Engineer: The target is an ArsR family transcriptional regulator from an unclassified Aquabacterium, possibly just one domain of it: MNVSASVAKIVGVLSCYLRQNPLASDTLVGIAQWWLKSDEVSLVDLAHALKQMEQAGVIEASNAADGQVRYRRTGLNAKVDEALDRFIADS

The starting binder is a nanobody, numbered sequentially along its chain: QVQLQESGGGLVQAGGSLRLSCAASGRTSSINLVGWFRQAPGKEREFVTAINVVDLSTNYADSVKGRFTISRDNAKNTAYLQMNSLKPEDTAVYYCAGTGRIRARRVEEYKYWGQGTQVTVSS

This is the structural model for those sequences.
């Protein structure tokens, strides 16, 4: 089964968002609501997209003091910018 | 399509406990929230609780907080509702429900429904 088309589209949208909003940080549900502007995106697919970006070194997860997991881009440097741009081009 | 199947209802004395199960099958990736509603005779169906299938965050109606706990076994696509300190006012048909919404507490926001299981709490 090929899940990559939906996940690839989500990766592209997230990458574009992080290029425009390099200090953004939010939870899984917050990302769906505010970065994707969706109240019905598959959270399973979003989690897969975030994992792919984490494995590529462009997003990191951290535990906040409230116990919630938040995601943000790993750095504000040209290397992360270029990786995000590749995701956008490939999406 | 998603199918939801409840089990675990029954008769219990006040102060007692029951555990309900809701097994989901079919295209379960269509569901972001799984939860429970209940309907007492003569009343509208009301929200009890829901769990997010990915981050496992939970939402409870005020009337059940501290007494009911929802949990999920991701490997089995099954949600559980542990009901403790049961009161006669908890008597209702309990319906498992699923939605593709990310936030939902209203009946009309839930697309998939089980057939219901009766919980009766005697004094």
């Amino acid at each position: 089964m090929n899940v990559s088309a939906s996940v690839a589209k989500i990766v592209g949208v997230l990458s574009c968002y992080l290029r425009q909003n390099p200090l953004a940080s939010d939870t899984l549900v917050g990302i769906a609501q505010w970065w994707l502007k969706s109240d019905e995106v598959s959270l399973v697919d979003l989690a897969h997209a975030l994992k792919q970006m984490e494995q590529a070194g462009v997003i990191e997860a951290s535990n906040a003091a409230d116990g919630q997991v938040r995601y943000r881009r790993t750095g504000l440097n040209a290397k992360v910018d270029e990786a995000l741009d590749r995701f956008i081009a490939d999406s | 399509q998603v199918q939801l199947q409840e089990s675990g209802g029954g008769l219990v004395q006040a102060g007692g406990s029951l555990r309900l199960s809701c097994a989901a099958s079919g295209r379960t990736s269509s569901i972001n929230l799984v939860g429970w509603f209940r309907q007492a005779p003569g009343k509208e169906r009301e929200f009890v609780t829901a769990i997010n299938v990915v981050d496992l965050s939970t939402n409870y109606a005020d009337s059940v907080k501290g007494r009911f706990t929802i949990s999920r076994d991701n490997a089995k696509n099954t949600a559980y509702l542990q009901m403790n300190s049961l009161k006669p006012e908890d008597t209702a048909v309990y319906y498992c429900a699923g939605t593709g919404r990310i936030r939902a507490r209203r009946v009309e926001e839930y697309k998939y429904w089980g057939q219901g299981t009766q919980v009766t709490v005697s004094s």

Where does it sit?

Analyst: On the target's loop from Ser38 to Ser42 and nearby helical residues, including Leu28, Val29, Gln33, Leu43 and Val44. The binder's Asn32, Val54 and Ile102 converge on target Leu43, while its Arg101 forms a salt bridge with target Asp39. Every structure and outcome here is a computational prediction, not a measurement.

Engineer: What does Asn32→Phe do in the binder's CDR1?

Analyst: It ranks far worse. Asn32 hydrogen-bonds to the backbone of target Val41 and Leu43 and rests against Leu43. Phenylalanine's ring cannot make those bonds, which may be why no reliable complex is predicted.

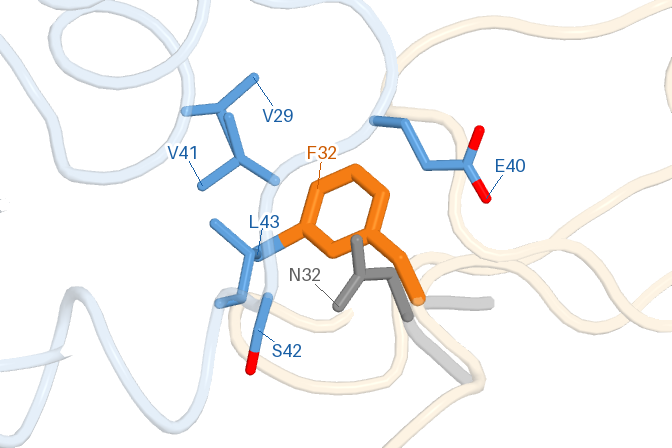
Asn32→Phe near target Val41 and Leu43, with the old side chain gray, the new one orange and target residues blue. Dashes in these pictures mark polar contacts in a single prediction; a bond that most other predictions lack is treated as absent in the text.

Engineer: And Ile102→Trp with Arg103→Phe, in CDR3?

Analyst: The pair ranks far worse, leaving the placement uncertain. Ile102 lies against target Val29, Asp39 and Leu43, with a backbone-to-backbone hydrogen bond to Asp39, and Arg103 bonds to target Gln33. Two large rings may crowd the site, but neither can be blamed individually.

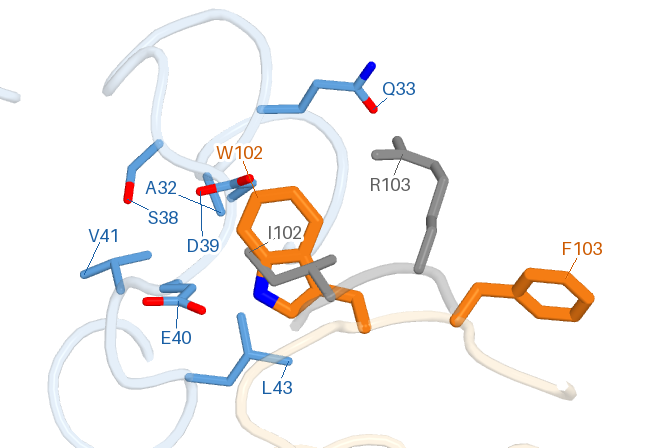
Ile102→Trp and Arg103→Phe near target Gln33, Asp39 and Leu43.

Engineer: What about Gly100→Leu with Ile102→Val?

Analyst: This step ranks worse. Leu100 meets target Glu40 and Ser42, where glycine only grazes Asp39 and Glu40, and binder Asn32 gains contact with Ser42. However, Val102 keeps Val29 and Leu43 while losing Asp39, and Arg103's bond to Gln33 disappears. Those losses plausibly outweigh the gains.

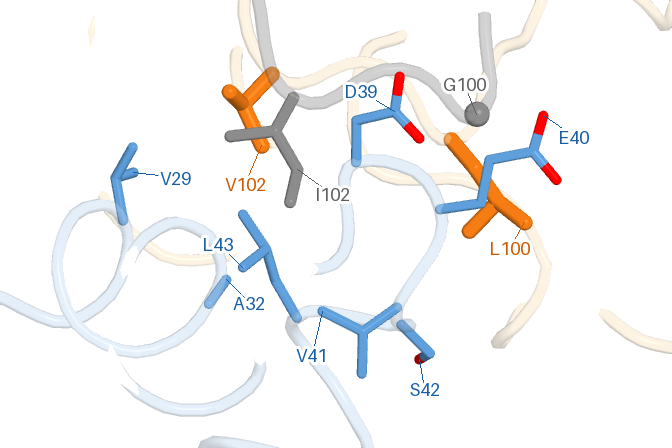
Gly100→Leu and Ile102→Val near target Asp39, Glu40, Ser42 and Leu43.

Engineer: How does Asn52→Leu fare in CDR2?

Analyst: It ranks worse, with no dependable docking. Asn52 only brushes target Val29 and Leu43, so lost contacts hardly explain it.

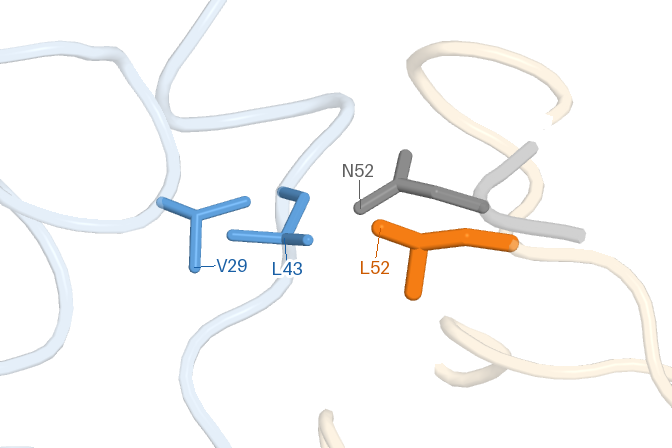
Asn52→Leu near target Val29 and Leu43.

Engineer: And the smaller Asn52→Ser?

Analyst: That ranks far worse, again without a settled placement. Since neither a hydrophobic nor a small polar replacement serves, asparagine may help shape the binder's own loop.

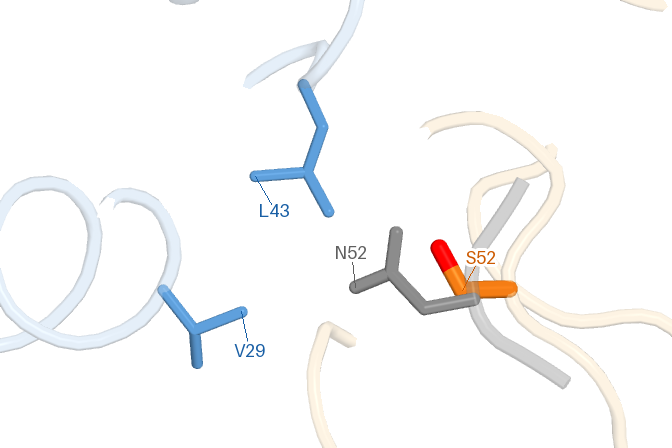
Asn52→Ser near target Val29 and Leu43.

Engineer: What happens with Arg103→Leu?

Analyst: The ranking is about the same, so the starting design remains the running best. Leucine gives up the hydrogen bond to target Gln33 and just skims it, while binder Ile102 trades contact with Val29 for Gln33. That bond appears dispensable.

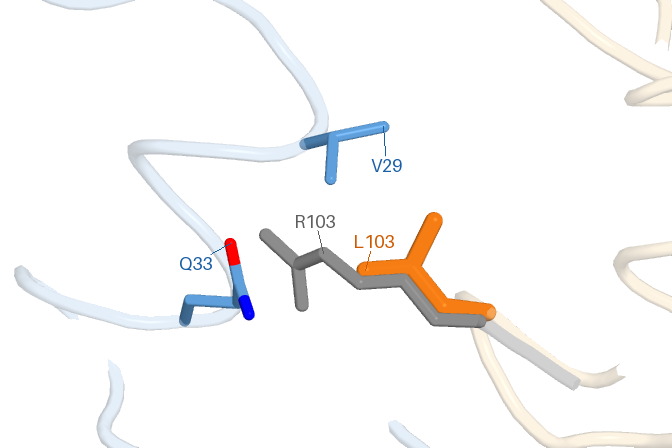
Arg103→Leu near target Val29 and Gln33.

Engineer: And Val54→Lys, in CDR2?

Analyst: It ranks far worse, and no convincing complex emerges. Val54 nestles among target Leu28, Leu43 and Val44. That hydrophobic patch probably cannot compensate for stripping water from lysine's charge.

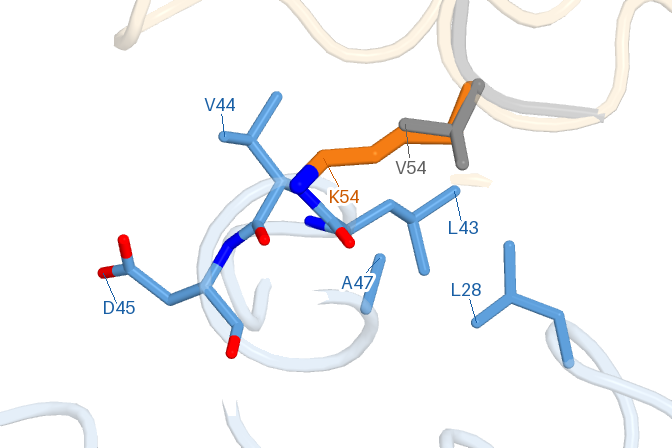
Val54→Lys, overlaid on the earlier design's pose, near target Leu28, Leu43 and Val44.

Engineer: What does Ile102→Ser do?

Analyst: The design ranks far worse and loses its defined placement. Serine is likely too small and polar to replace isoleucine against target Val29 and Leu43.

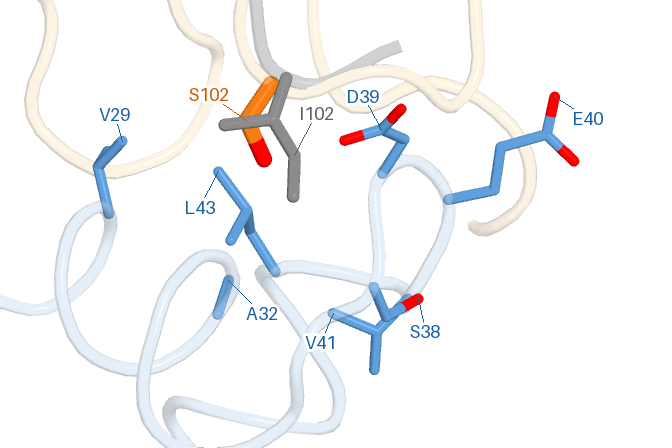
Ile102→Ser near target Val29, Asp39 and Leu43.

Engineer: How about Gly100→Ser with Ile102→Glu?

Analyst: Together they rank far worse, with no trustworthy docking. Glutamate would put negative charge near the target's hydrophobic Val29 and Leu43 and acidic Asp39. That looks unfavorable, though the mutation at Gly100 may contribute.

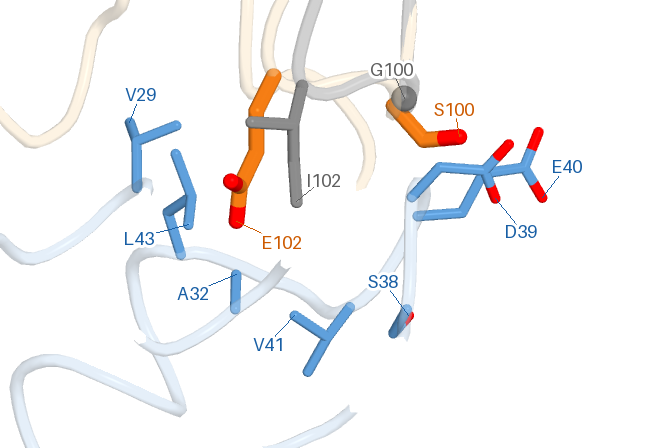
Gly100→Ser and Ile102→Glu, overlaid on the earlier design's pose, near target Val29, Asp39 and Leu43.

Engineer: And Ile102→Tyr?

Analyst: It ranks better and becomes the running best. Tyrosine retains contact with target Val29, Asp39 and Leu43 and extends to Ala32, Gln33, Ser38 and Glu40. The backbone bond to Asp39 gives way to hydrogen bonds with the backbone of Ser38, Glu40 and Val41. A ring tipped with a hydroxyl seems to suit a hydrophobic recess edged by polar backbone groups.

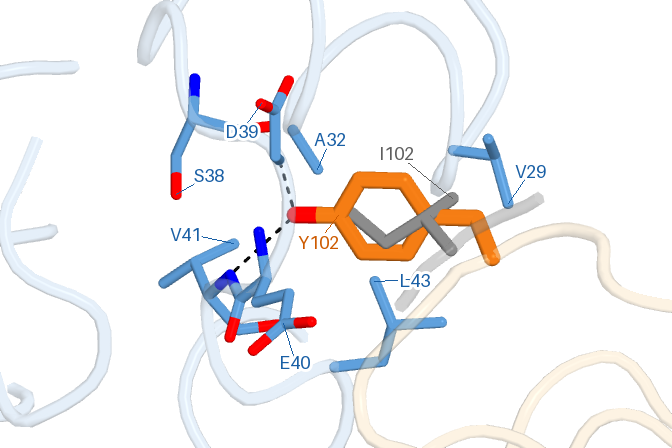
Ile102→Tyr near target Val29, Ser38, Glu40, Val41 and Leu43.

Engineer: With Tyr102 in place, what does Asn32→Leu do?

Analyst: It ranks far worse, and the predicted complex becomes unreliable. Leucine is close to asparagine in size but cannot bond through its side chain to the backbone of target Val41 and Leu43, suggesting that the amide matters.

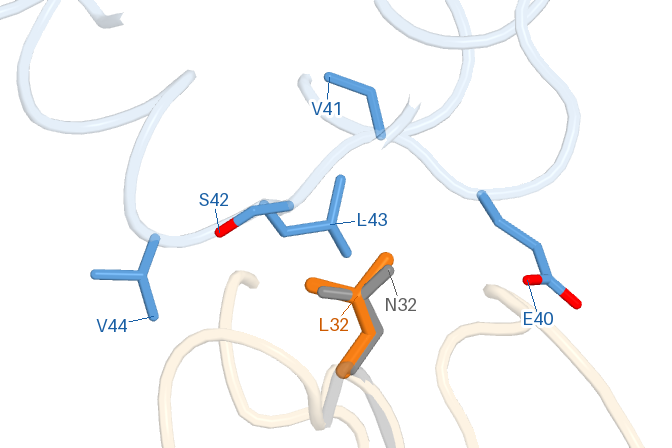
Asn32→Leu, overlaid on the earlier design's pose, near target Val41 and Leu43.

Engineer: And Asn32→Thr with Arg101→Gln?

Analyst: This combination ranks far worse, with no clear placement. Threonine is polar but may be too short for asparagine's backbone bonds. Arg101, which in the running best only rests against target Glu40, loses its charge too, so the effects cannot be separated.

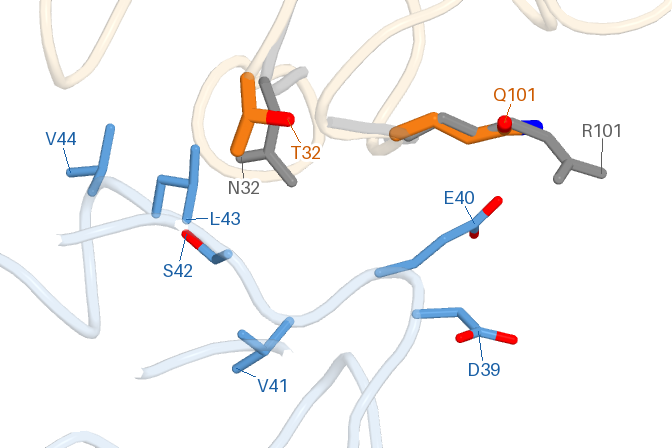
Asn32→Thr and Arg101→Gln, overlaid on the earlier design's pose, near target Glu40, Val41 and Leu43.

Engineer: What about Asp55→Leu, in CDR2?

Analyst: This mutation ranks better and joins Tyr102 in the running best. Aspartate scarcely reaches target Leu28 and Val29, whereas leucine settles against Leu28. It probably extends the hydrophobic contact of binder Val54 while removing an ill-placed charge.

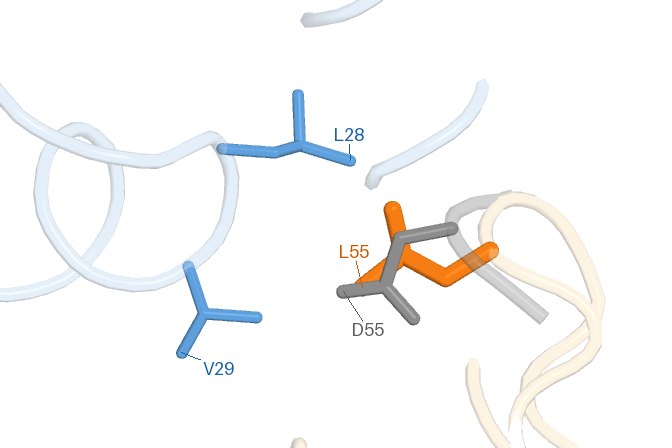
Asp55→Leu near target Leu28 and Val29.

Engineer: How do Arg27→Ser and Ser29→Asn fare in CDR1?

Analyst: They rank better, and both are carried forward. Binder Asn29 keeps serine's backbone hydrogen bond to target Ser42, adding contact with Val44 and a hydrogen bond to Asp45. Neither residue at position 27 touches the target consistently. The new contacts point toward Asn29, but no variant isolates it.

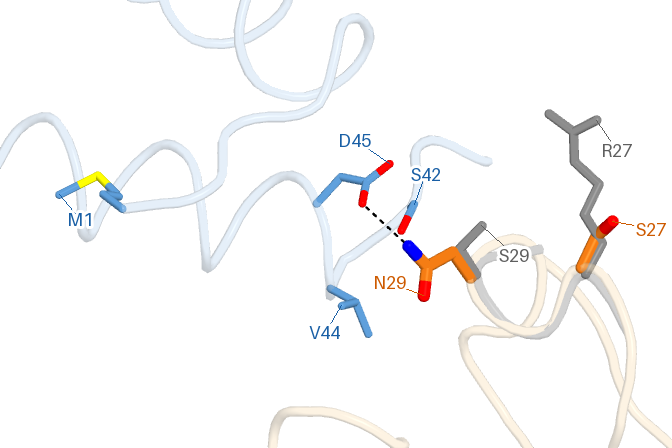
Arg27→Ser and Ser29→Asn, with target Ser42, Val44 and Asp45.

Engineer: And Asn29→Phe with Leu55→Phe?

Analyst: The result ranks far worse and has no credible docking. Phe29 cannot reproduce the side-chain bond to target Asp45, and Phe55 may fit Leu28 less well than leucine does. Either could be responsible.

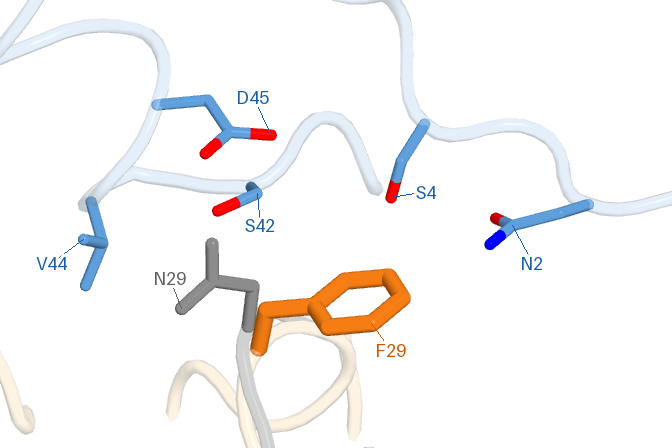
Asn29→Phe, one of this step's mutations, near target Ser42, Val44 and Asp45.

Engineer: What does Tyr102→Thr do?

Analyst: It ranks far worse. Threonine holds only target Val29 and Leu43, losing tyrosine's wider contacts and its bonds to the backbone of Ser38, Glu40 and Val41. A hydroxyl apparently needs reach to be useful here.

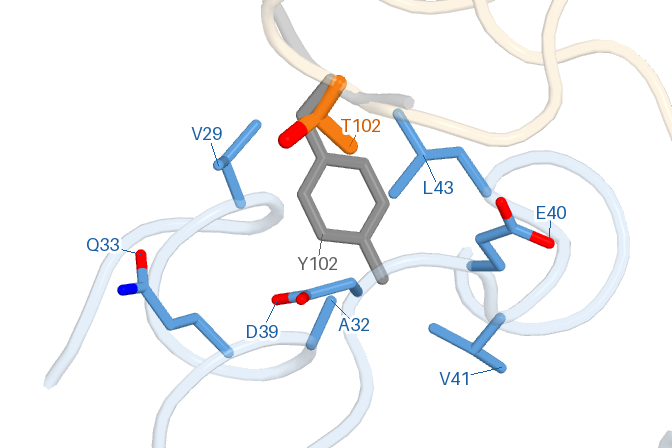
Tyr102→Thr near target Val29, Glu40, Val41 and Leu43.

Engineer: What about Ser30→Leu with Gly100→Leu?

Analyst: The ranking is essentially unchanged, and neither is kept. Binder position 30 has no lasting target contact either way. Leu100 again meets target Glu40 and Ser42, but Tyr102 loses its packing against Glu40, so gain and loss may cancel.

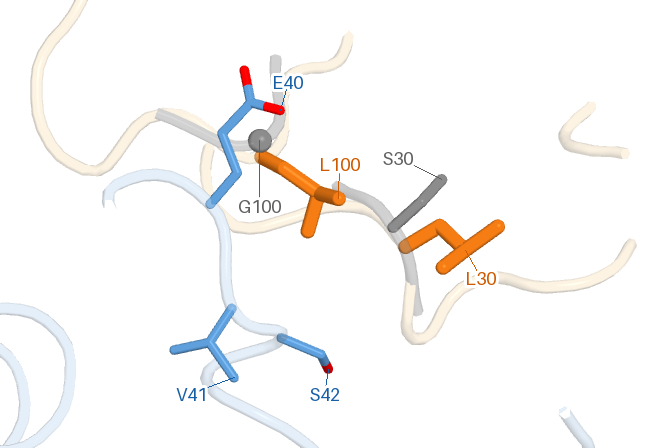
Ser30→Leu and Gly100→Leu, with target Glu40, Val41 and Ser42.

Engineer: And Tyr102→Val?

Analyst: Valine ranks far worse. Like threonine, it touches just target Val29 and Leu43 and makes none of tyrosine's hydrogen bonds. A small hydrophobic group seems insufficient.

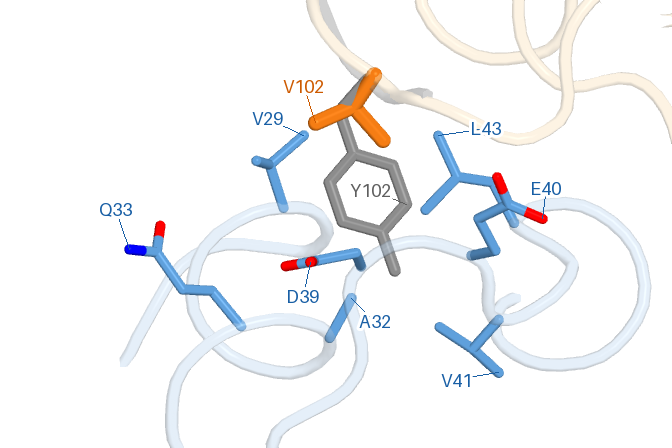
Tyr102→Val near target Val29, Glu40, Val41 and Leu43.

Engineer: How does Tyr102→Asp fare?

Analyst: It ranks far worse, with the binder's position left unresolved. Aspartate removes the ring and brings negative charge toward target Asp39 and Glu40, probably adding repulsion to the lost packing.

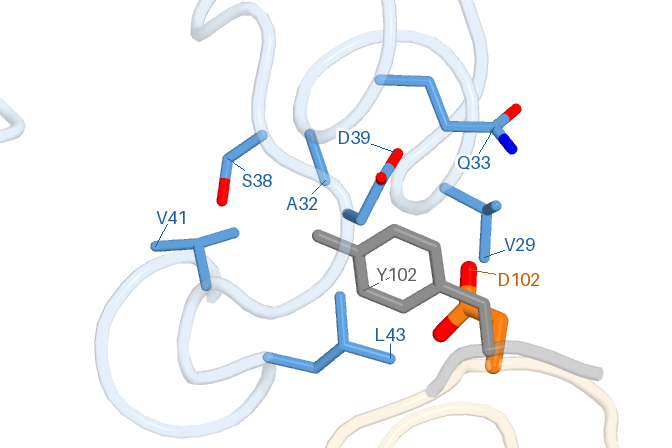
Tyr102→Asp, overlaid on the earlier design's pose, near target Val29, Asp39 and Leu43.

Engineer: Which design is best overall?

Analyst: The one carrying Arg27→Ser, Ser29→Asn, Asp55→Leu and Ile102→Tyr. It ranks far better than the start, and its interface is predicted with confidence.

Its sequence is: QVQLQESGGGLVQAGGSLRLSCAASGSTNSINLVGWFRQAPGKEREFVTAINVVLLSTNYADSVKGRFTISRDNAKNTAYLQMNSLKPEDTAVYYCAGTGRYRARRVEEYKYWGQGTQVTVSS

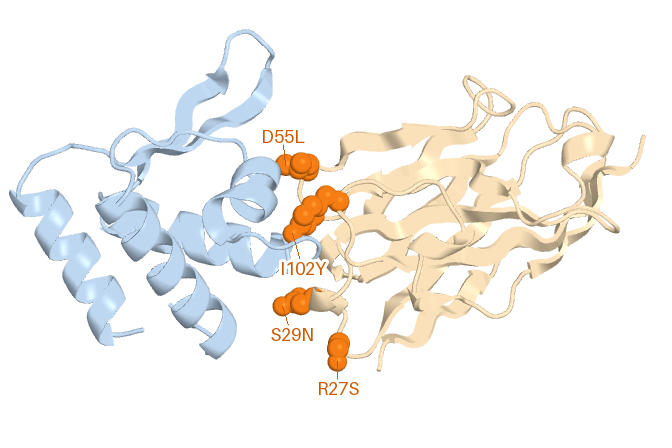
The whole final complex, with the target pale blue, the binder pale orange and side chains that differ from the start as orange spheres.

Engineer: So what does this target want from a binder?

Analyst: The predictions favor hydrophobic packing combined with hydrogen bonds to the target's backbone. Tyrosine at binder position 102 supplies both, covering target Val29 and Leu43 while bonding to Ser38, Glu40 and Val41. In CDR1, they favor asparagine at 32 for the backbone of target Val41 and Leu43, and probably at 29 for Asp45. In CDR2, they favor aliphatic Val54 and Leu55 against the patch around target Leu28, with Asn52 retained despite its slight contact.

They disfavor small or acidic residues at binder position 102, hydrophobic replacements for Asn32, and charge against the hydrophobic patch. Leucine at 103, or at 30 and 100 together, brings no predicted gain.